Q: The target is a RelE/ParE family toxin from a Parabacteroides type II toxin-antitoxin system, and the binder is a nanobody. What chemical problem does the site pose?

Target sequence: MTYTVIWLEKAKTAFEQQKNWYLNTMGRHAAKKFTDAILKDADRLAKSPHLGQIEPILEDLPERYRSLVCGKHFKLVYFIEETTIYIVAIRDCRQSPGKLREII

Starting nanobody: DVQLVESGGGLVQPGGSLRLSCAASESIFSGKLMAWYRQGPGEQRELVAVITSRGDTGYADSVKGRFTISRDNAKNMVYLLMSNLRPEDTAVYYCNRNTRTPWGQGTQVTVSS

A: Hydrophobic and aromatic side chains on the target's strands lie among charged residues, many of them glutamates. A binder has to cover the oily surface without stranding those charges away from water. All structures here are computer models, and the outcomes are predictions drawn from them, not measurements. Numbering runs sequentially along each chain, not by an antibody scheme. Each design is compared with the best so far, the parent sequence.

Q: What does R97S, in CDR3, do?

A: It gives a predicted loss. The arginine only grazes target E81, and serine has no steady contact. Binder T99 also loses its hydrogen bonds to target E82, so R97 may help position the loop. The starting sequence stays.

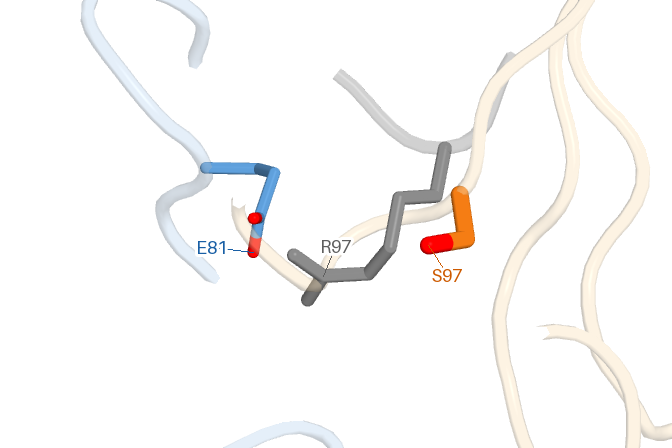
R97S is shown with target E81, with the old side chain in gray, the new one in orange and the target in blue. Here and below, any dashes link polar atoms that lie close in one sampled model; the text goes by what most predictions agree on, which may be fewer bonds.

Q: What about S53G with Y59F, both in CDR2?

A: The pair comes out ahead in the prediction and enters the parent sequence. Glycine gives up the serine's hydrogen bonds to target E63, and phenylalanine only brushes target I6 and E9, where tyrosine rested against E9. Some other contacts go too, but binder L47 meets target I6, and binder D56 gains hydrogen bonds to the target backbone at E9 and K10. The loop may be resettling, though neither mutation can be credited alone.

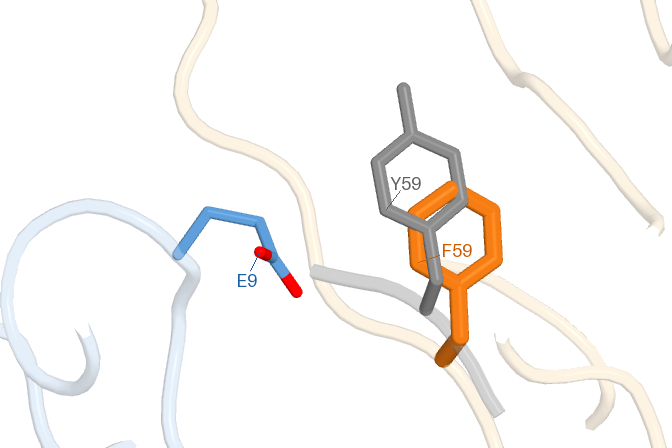
Y59F is shown beside target E9.

Q: How does N98S fare in CDR3?

A: It is predicted to weaken binding, so N98 stays. Asparagine lies against target E82, whereas serine hardly reaches E81 or E82, probably because it is shorter.

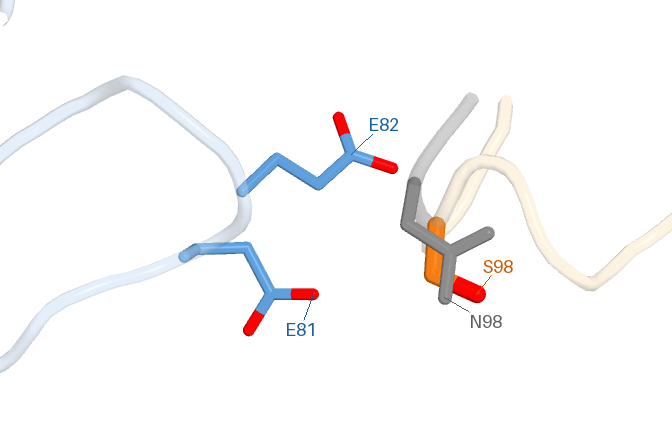
N98S appears with target E81 and E82.

Q: And L33F in CDR1, together with N98Y?

A: The predicted effect is negative, and neither is kept. Phenylalanine covers target F79 and Y86 as leucine does. Position 98 shifts from target E82 to E81, and binder T99 loses its backbone hydrogen bond to E82. Either ring might be displacing CDR3.

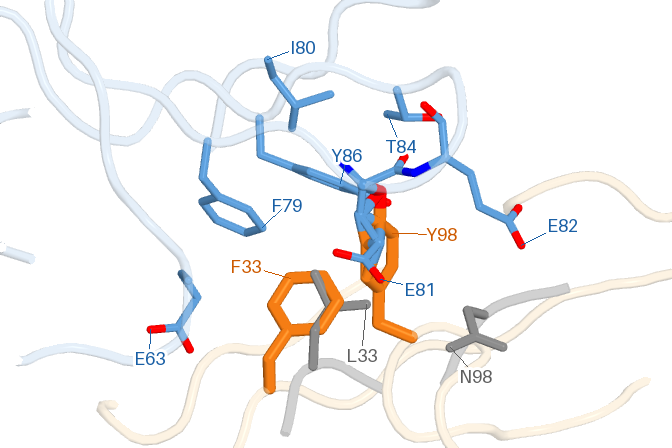
L33F and N98Y are shown among target residues including F79, E81, E82 and Y86.

Q: What happens with G58Y in CDR2?

A: It brings a predicted gain and is carried forward. Glycine only skims target I6, W7 and L8, while tyrosine settles against I6, taking over from binder L47. Elsewhere, binder K32 reaches target P62 and E63, and binder L33 gains a backbone hydrogen bond to E63. Covering the hydrophobic isoleucine with a ring is a plausible source of the benefit.

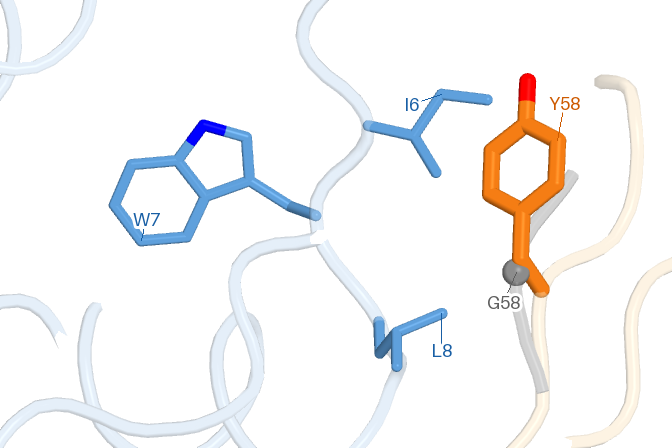
G58Y is shown with target I6, W7 and L8.

Q: Suppose CDR2 takes both R54Y and Y58V?

A: That design falls far behind in the prediction and is dropped. In the parent sequence, R54 hydrogen-bonds to the backbone of target R101 and lies along target I104, while Y58 covers target I6. The variant has no reliably modeled placement, so there are no new contacts to explain the loss.

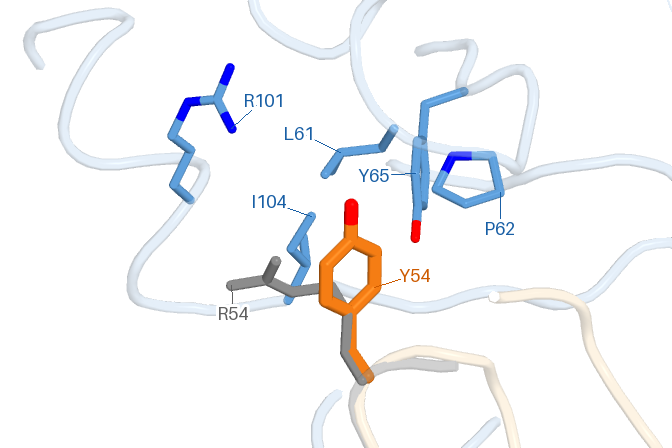
R54Y, laid onto the earlier design's pose, is shown with target L61, P62, Y65, R101 and I104.

Q: What about reverting with Y58G and adding N98G?

A: The predicted loss is large, and the parent sequence stands. The ring leaves target I6, although binder L47 returns there. Position 98 gives up a hydrogen bond to target E81 and close contact with E81 and E82, and CDR1 lets go of target E63. Given the earlier single mutations at these positions, both probably contribute.

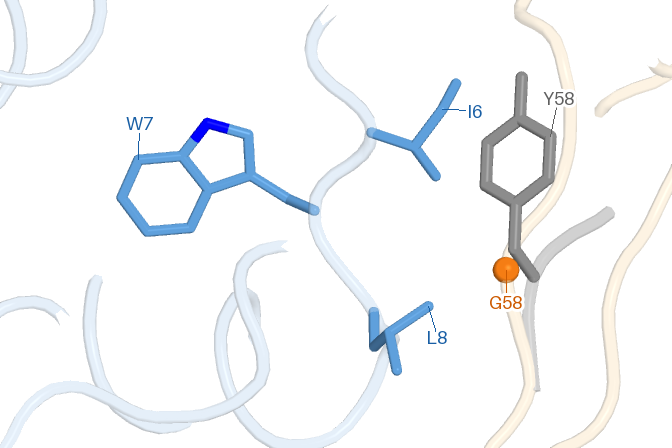
Y58G appears beside target I6, W7 and L8.

Q: How do G31P in CDR1 and T99I in CDR3 do together?

A: The design is inferior by the score and is set aside. Position 31 stays peripheral, brushing target E63 instead of P62. Isoleucine keeps the backbone hydrogen bond to target E82 but lacks the hydroxyl for threonine's side-chain bond. Binder K32 also leaves target P62, so either loop could be responsible.

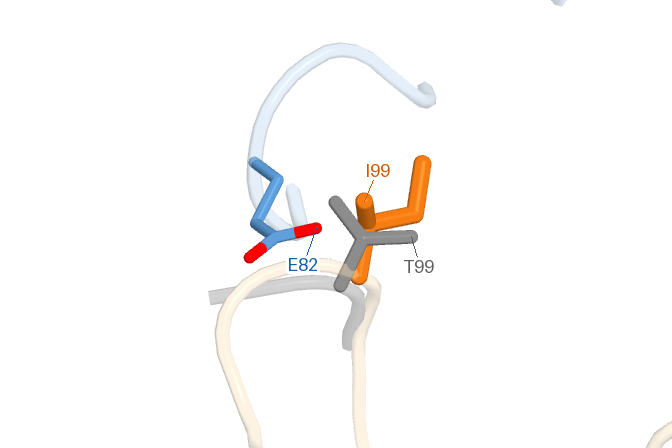
T99I is shown with target E82.

Q: What does Y58F do?

A: The prediction is essentially unchanged, and tyrosine stays. Both rings sit against target I6, which suggests that the ring matters and the hydroxyl is dispensable.

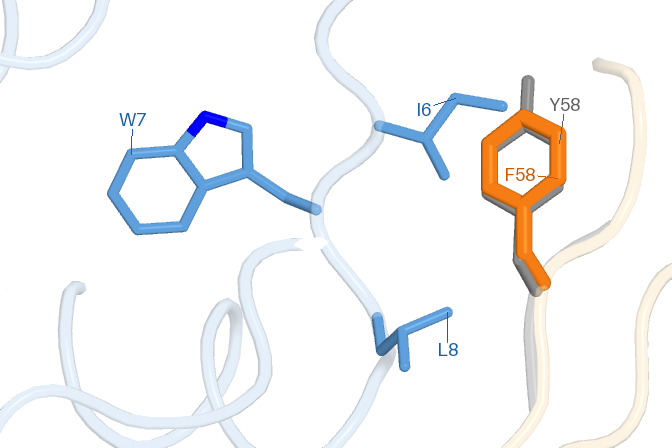
Y58F is shown near target I6, W7 and L8.

Q: And G53R, in CDR2?

A: It is predicted to strengthen binding and joins the parent sequence. Where glycine has no lasting contact, arginine lies against target P62 and forms a salt bridge with target E63. Binder K32 also gains contact with target F79, a hydrogen bond to the I80 backbone and a salt bridge with E81. Binder R97 loses its own bridge to E81, and binder L33 its bond to E63. A positive charge seems to suit the acidic loop around E63.

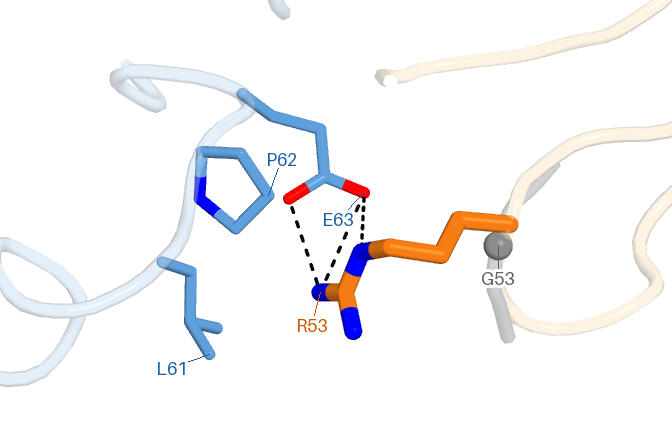
G53R appears with target L61, P62 and E63.

Q: What comes of R54H with D56W, in the same loop?

A: A predicted loss, so neither is retained. Histidine still meets target I104 but drops the arginine's hydrogen bonds to the target backbone at R101 and I104. Tryptophan keeps contact with target L8 and K10 and adds V88, I103 and I104, yet forfeits the aspartate's bonds to the E9 and K10 backbone. The extra hydrophobic contact apparently fails to repay the lost hydrogen bonds.

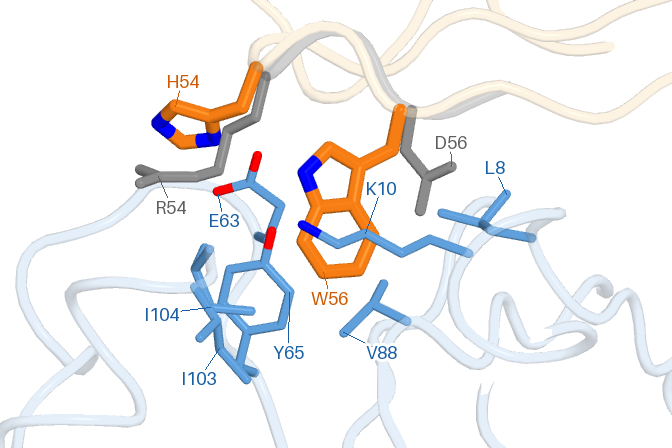
D56W and R54H are shown with target residues including L8, K10, V88, I103 and I104.

Q: How does R54K compare?

A: It comes out about level, and arginine stays. Lysine loses the bonds to the target backbone and only grazes target Y65 and I104, while binder R100 gains a salt bridge with target E81. Those bonds may be worth little, or the new bridge may compensate. This hints that D56W is the costlier half of the previous design, without proving it.

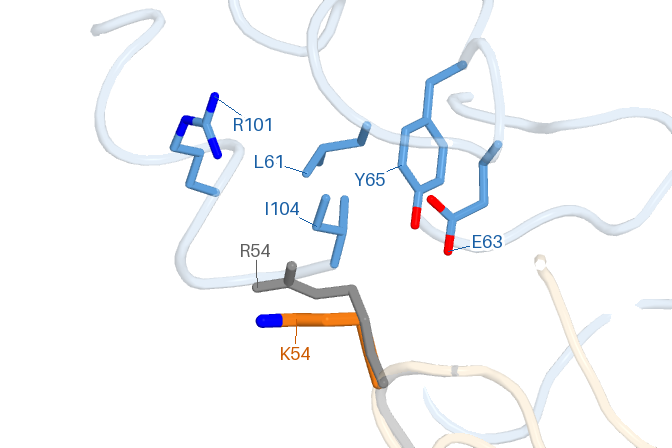
R54K is shown among target L61, E63, Y65, R101 and I104.

Q: And the same exchange next door, R53K?

A: Again there is little predicted change, and R53 remains. Lysine is only loosely in touch with target P62 and E63, but binder R54 takes up the salt bridge to E63. Binder K32 trades its bridge with target E81 for a bond to the E63 backbone. The basic side chains seem able to redistribute their work.

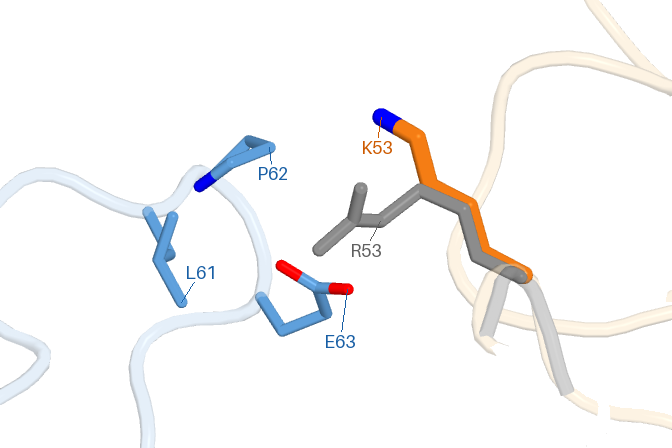
R53K appears beside target L61, P62 and E63.

Q: What is the effect of L33G in CDR1?

A: The predicted effect is strongly negative, so leucine is kept. It rests on target F79, E81 and Y86, and glycine holds none of them. Neighboring binder K32 also loses its contacts with target E63, F79 and I80. Leucine probably both covers the aromatic patch and steadies its own loop.

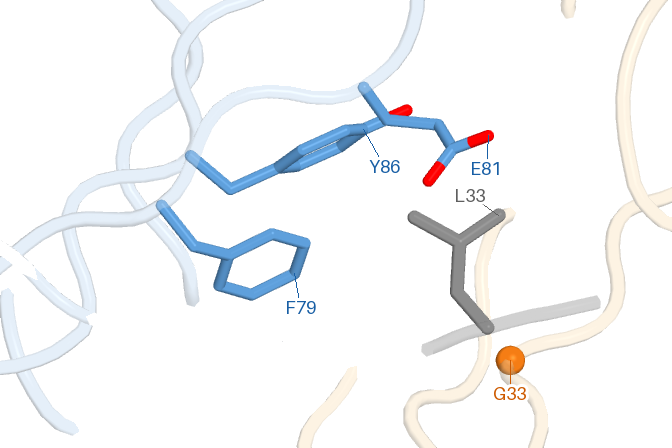
L33G is shown with target F79, E81 and Y86.

Q: What about K32R, beside it?

A: It comes out behind in the prediction and is discarded. Lysine touches target P62, E63 and F79, hydrogen-bonds to the I80 backbone and pairs with E81. Arginine merely brushes P62. Since the charge is the same, the likely difficulty is fitting the broad guanidinium group where a compact amine sits.

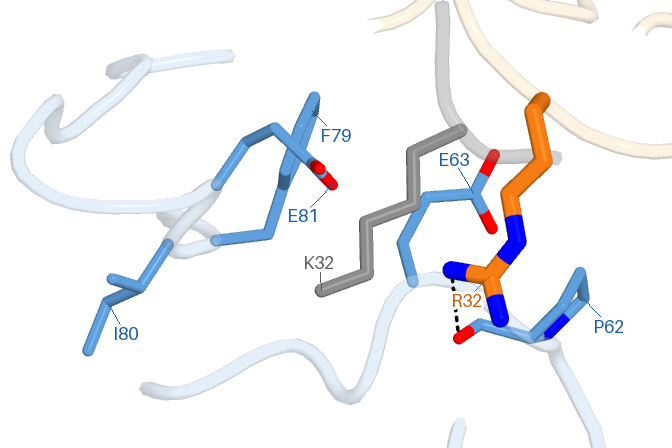
K32R is shown among target P62, E63, F79, I80 and E81.

Q: How does R53L fare in CDR2?

A: It is predicted to weaken binding, and the parent sequence holds. Leucine makes only glancing contact with target P62 and E63. Binder R54 picks up the salt bridge, as it does with R53K, but binder K32 and N98 lose hydrogen bonds to target I80 and E81, respectively. The contrast with lysine suggests that positive charge helps at position 53 even without a direct bridge.

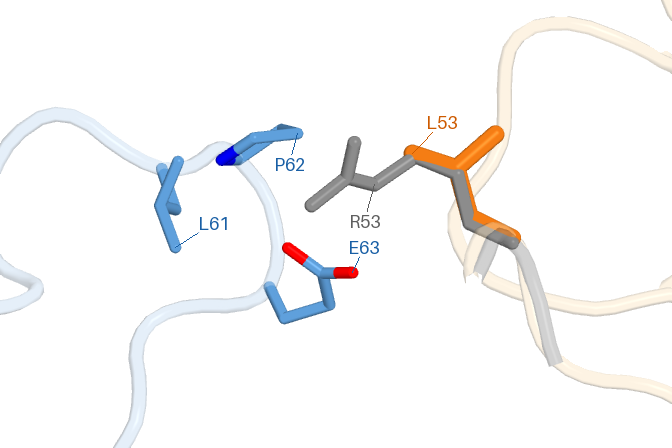
R53L appears with target L61, P62 and E63.

Q: What does T99K do in CDR3?

A: It is inferior by the score, so threonine stays. Threonine holds target E82 through backbone and side-chain hydrogen bonds, whereas lysine scarcely meets it. Binder N98 also slips off E82, although binder R100 gains a bridge to target E81. Here, hydrogen-bond geometry seems to count for more than an added opposite charge.

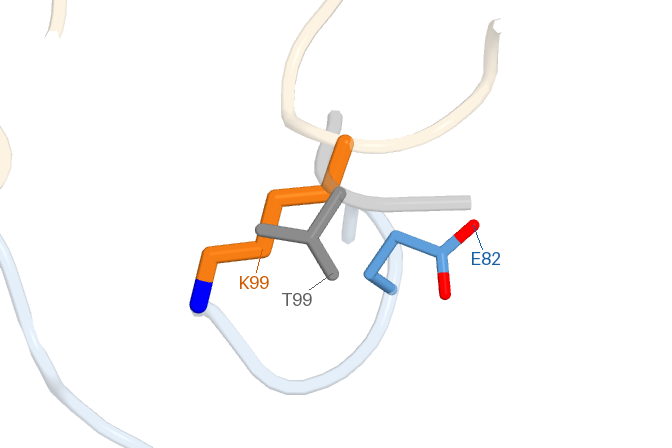
T99K is shown beside target E82.

Q: And L33W in CDR1?

A: The result is a large predicted loss, and it is not carried forward. Tryptophan keeps the leucine's partners, target F79, E81 and Y86, and adds contact and a backbone hydrogen bond with E63. However, binder K32 loses target E63, F79 and I80, just as with L33G, and binder R53 ends up near the like-charged target R101. The bulky ring appears to disturb the residues around it.

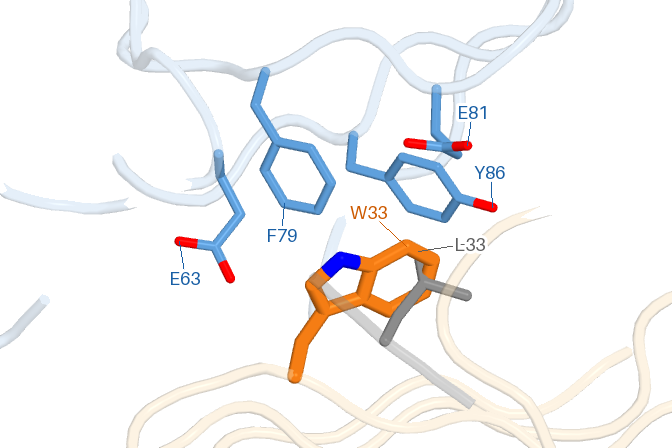
L33W is shown with target E63, F79, E81 and Y86.

Q: What about T52R with Y58S, both in CDR2?

A: They are predicted to weaken binding greatly, and neither is kept. Arginine retains the threonine's contact with target L8 but exchanges F79 for V88 and a hydrogen bond to Y65. Serine leaves target I6 for L8 and a bond to the W7 backbone. Binder R53 also loses target P62 and its bridge with E63. Both the missing ring and crowding by the arginine could contribute.

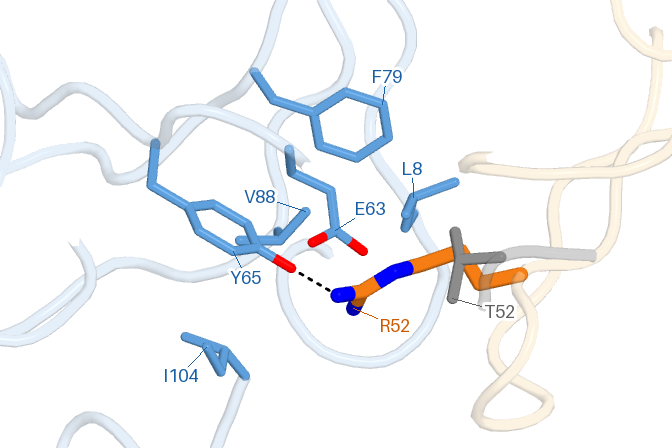
T52R appears among target L8, E63, Y65, F79, V88 and I104.

Q: Which design is best overall?

A: The one carrying S53R, G58Y and Y59F, with position 53 changed by way of glycine. It is far superior to the start by the score, and its interface is modeled with confidence.

Its sequence: DVQLVESGGGLVQPGGSLRLSCAASESIFSGKLMAWYRQGPGEQRELVAVITRRGDTYFADSVKGRFTISRDNAKNMVYLLMSNLRPEDTAVYYCNRNTRTPWGQGTQVTVSS

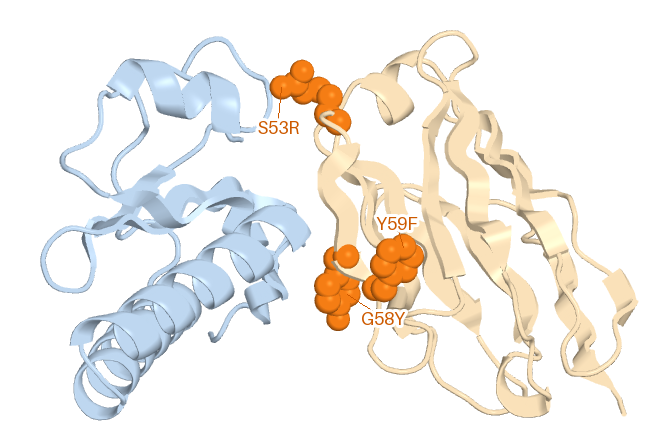
The whole final complex is shown with the target in pale blue, the binder in pale orange and the side chains that differ from the start as orange spheres.

Q: What does this target want from a binder?

A: In CDR1, the predictions favor lysine at 32, reaching target I80 and E81, and a medium-sized hydrophobic leucine at 33, over target F79 and Y86. In CDR2, they favor arginine or lysine at 53 near target E63, and tyrosine or phenylalanine at 58 on target I6. Position 54 accepts either arginine or lysine. Binder T52 and D56 look worth keeping, although they change only in paired mutations, as does position 59. In CDR3, the predictions favor retaining R97, with polar N98 and T99 against target E81 and E82.

They disfavor removing or greatly enlarging the side chain at binder position 33, arginine at 32, leucine at 53 and losing the ring at 58. They also weigh against giving up the hydrogen bonds of binder D56 or T99 for more bulk or charge.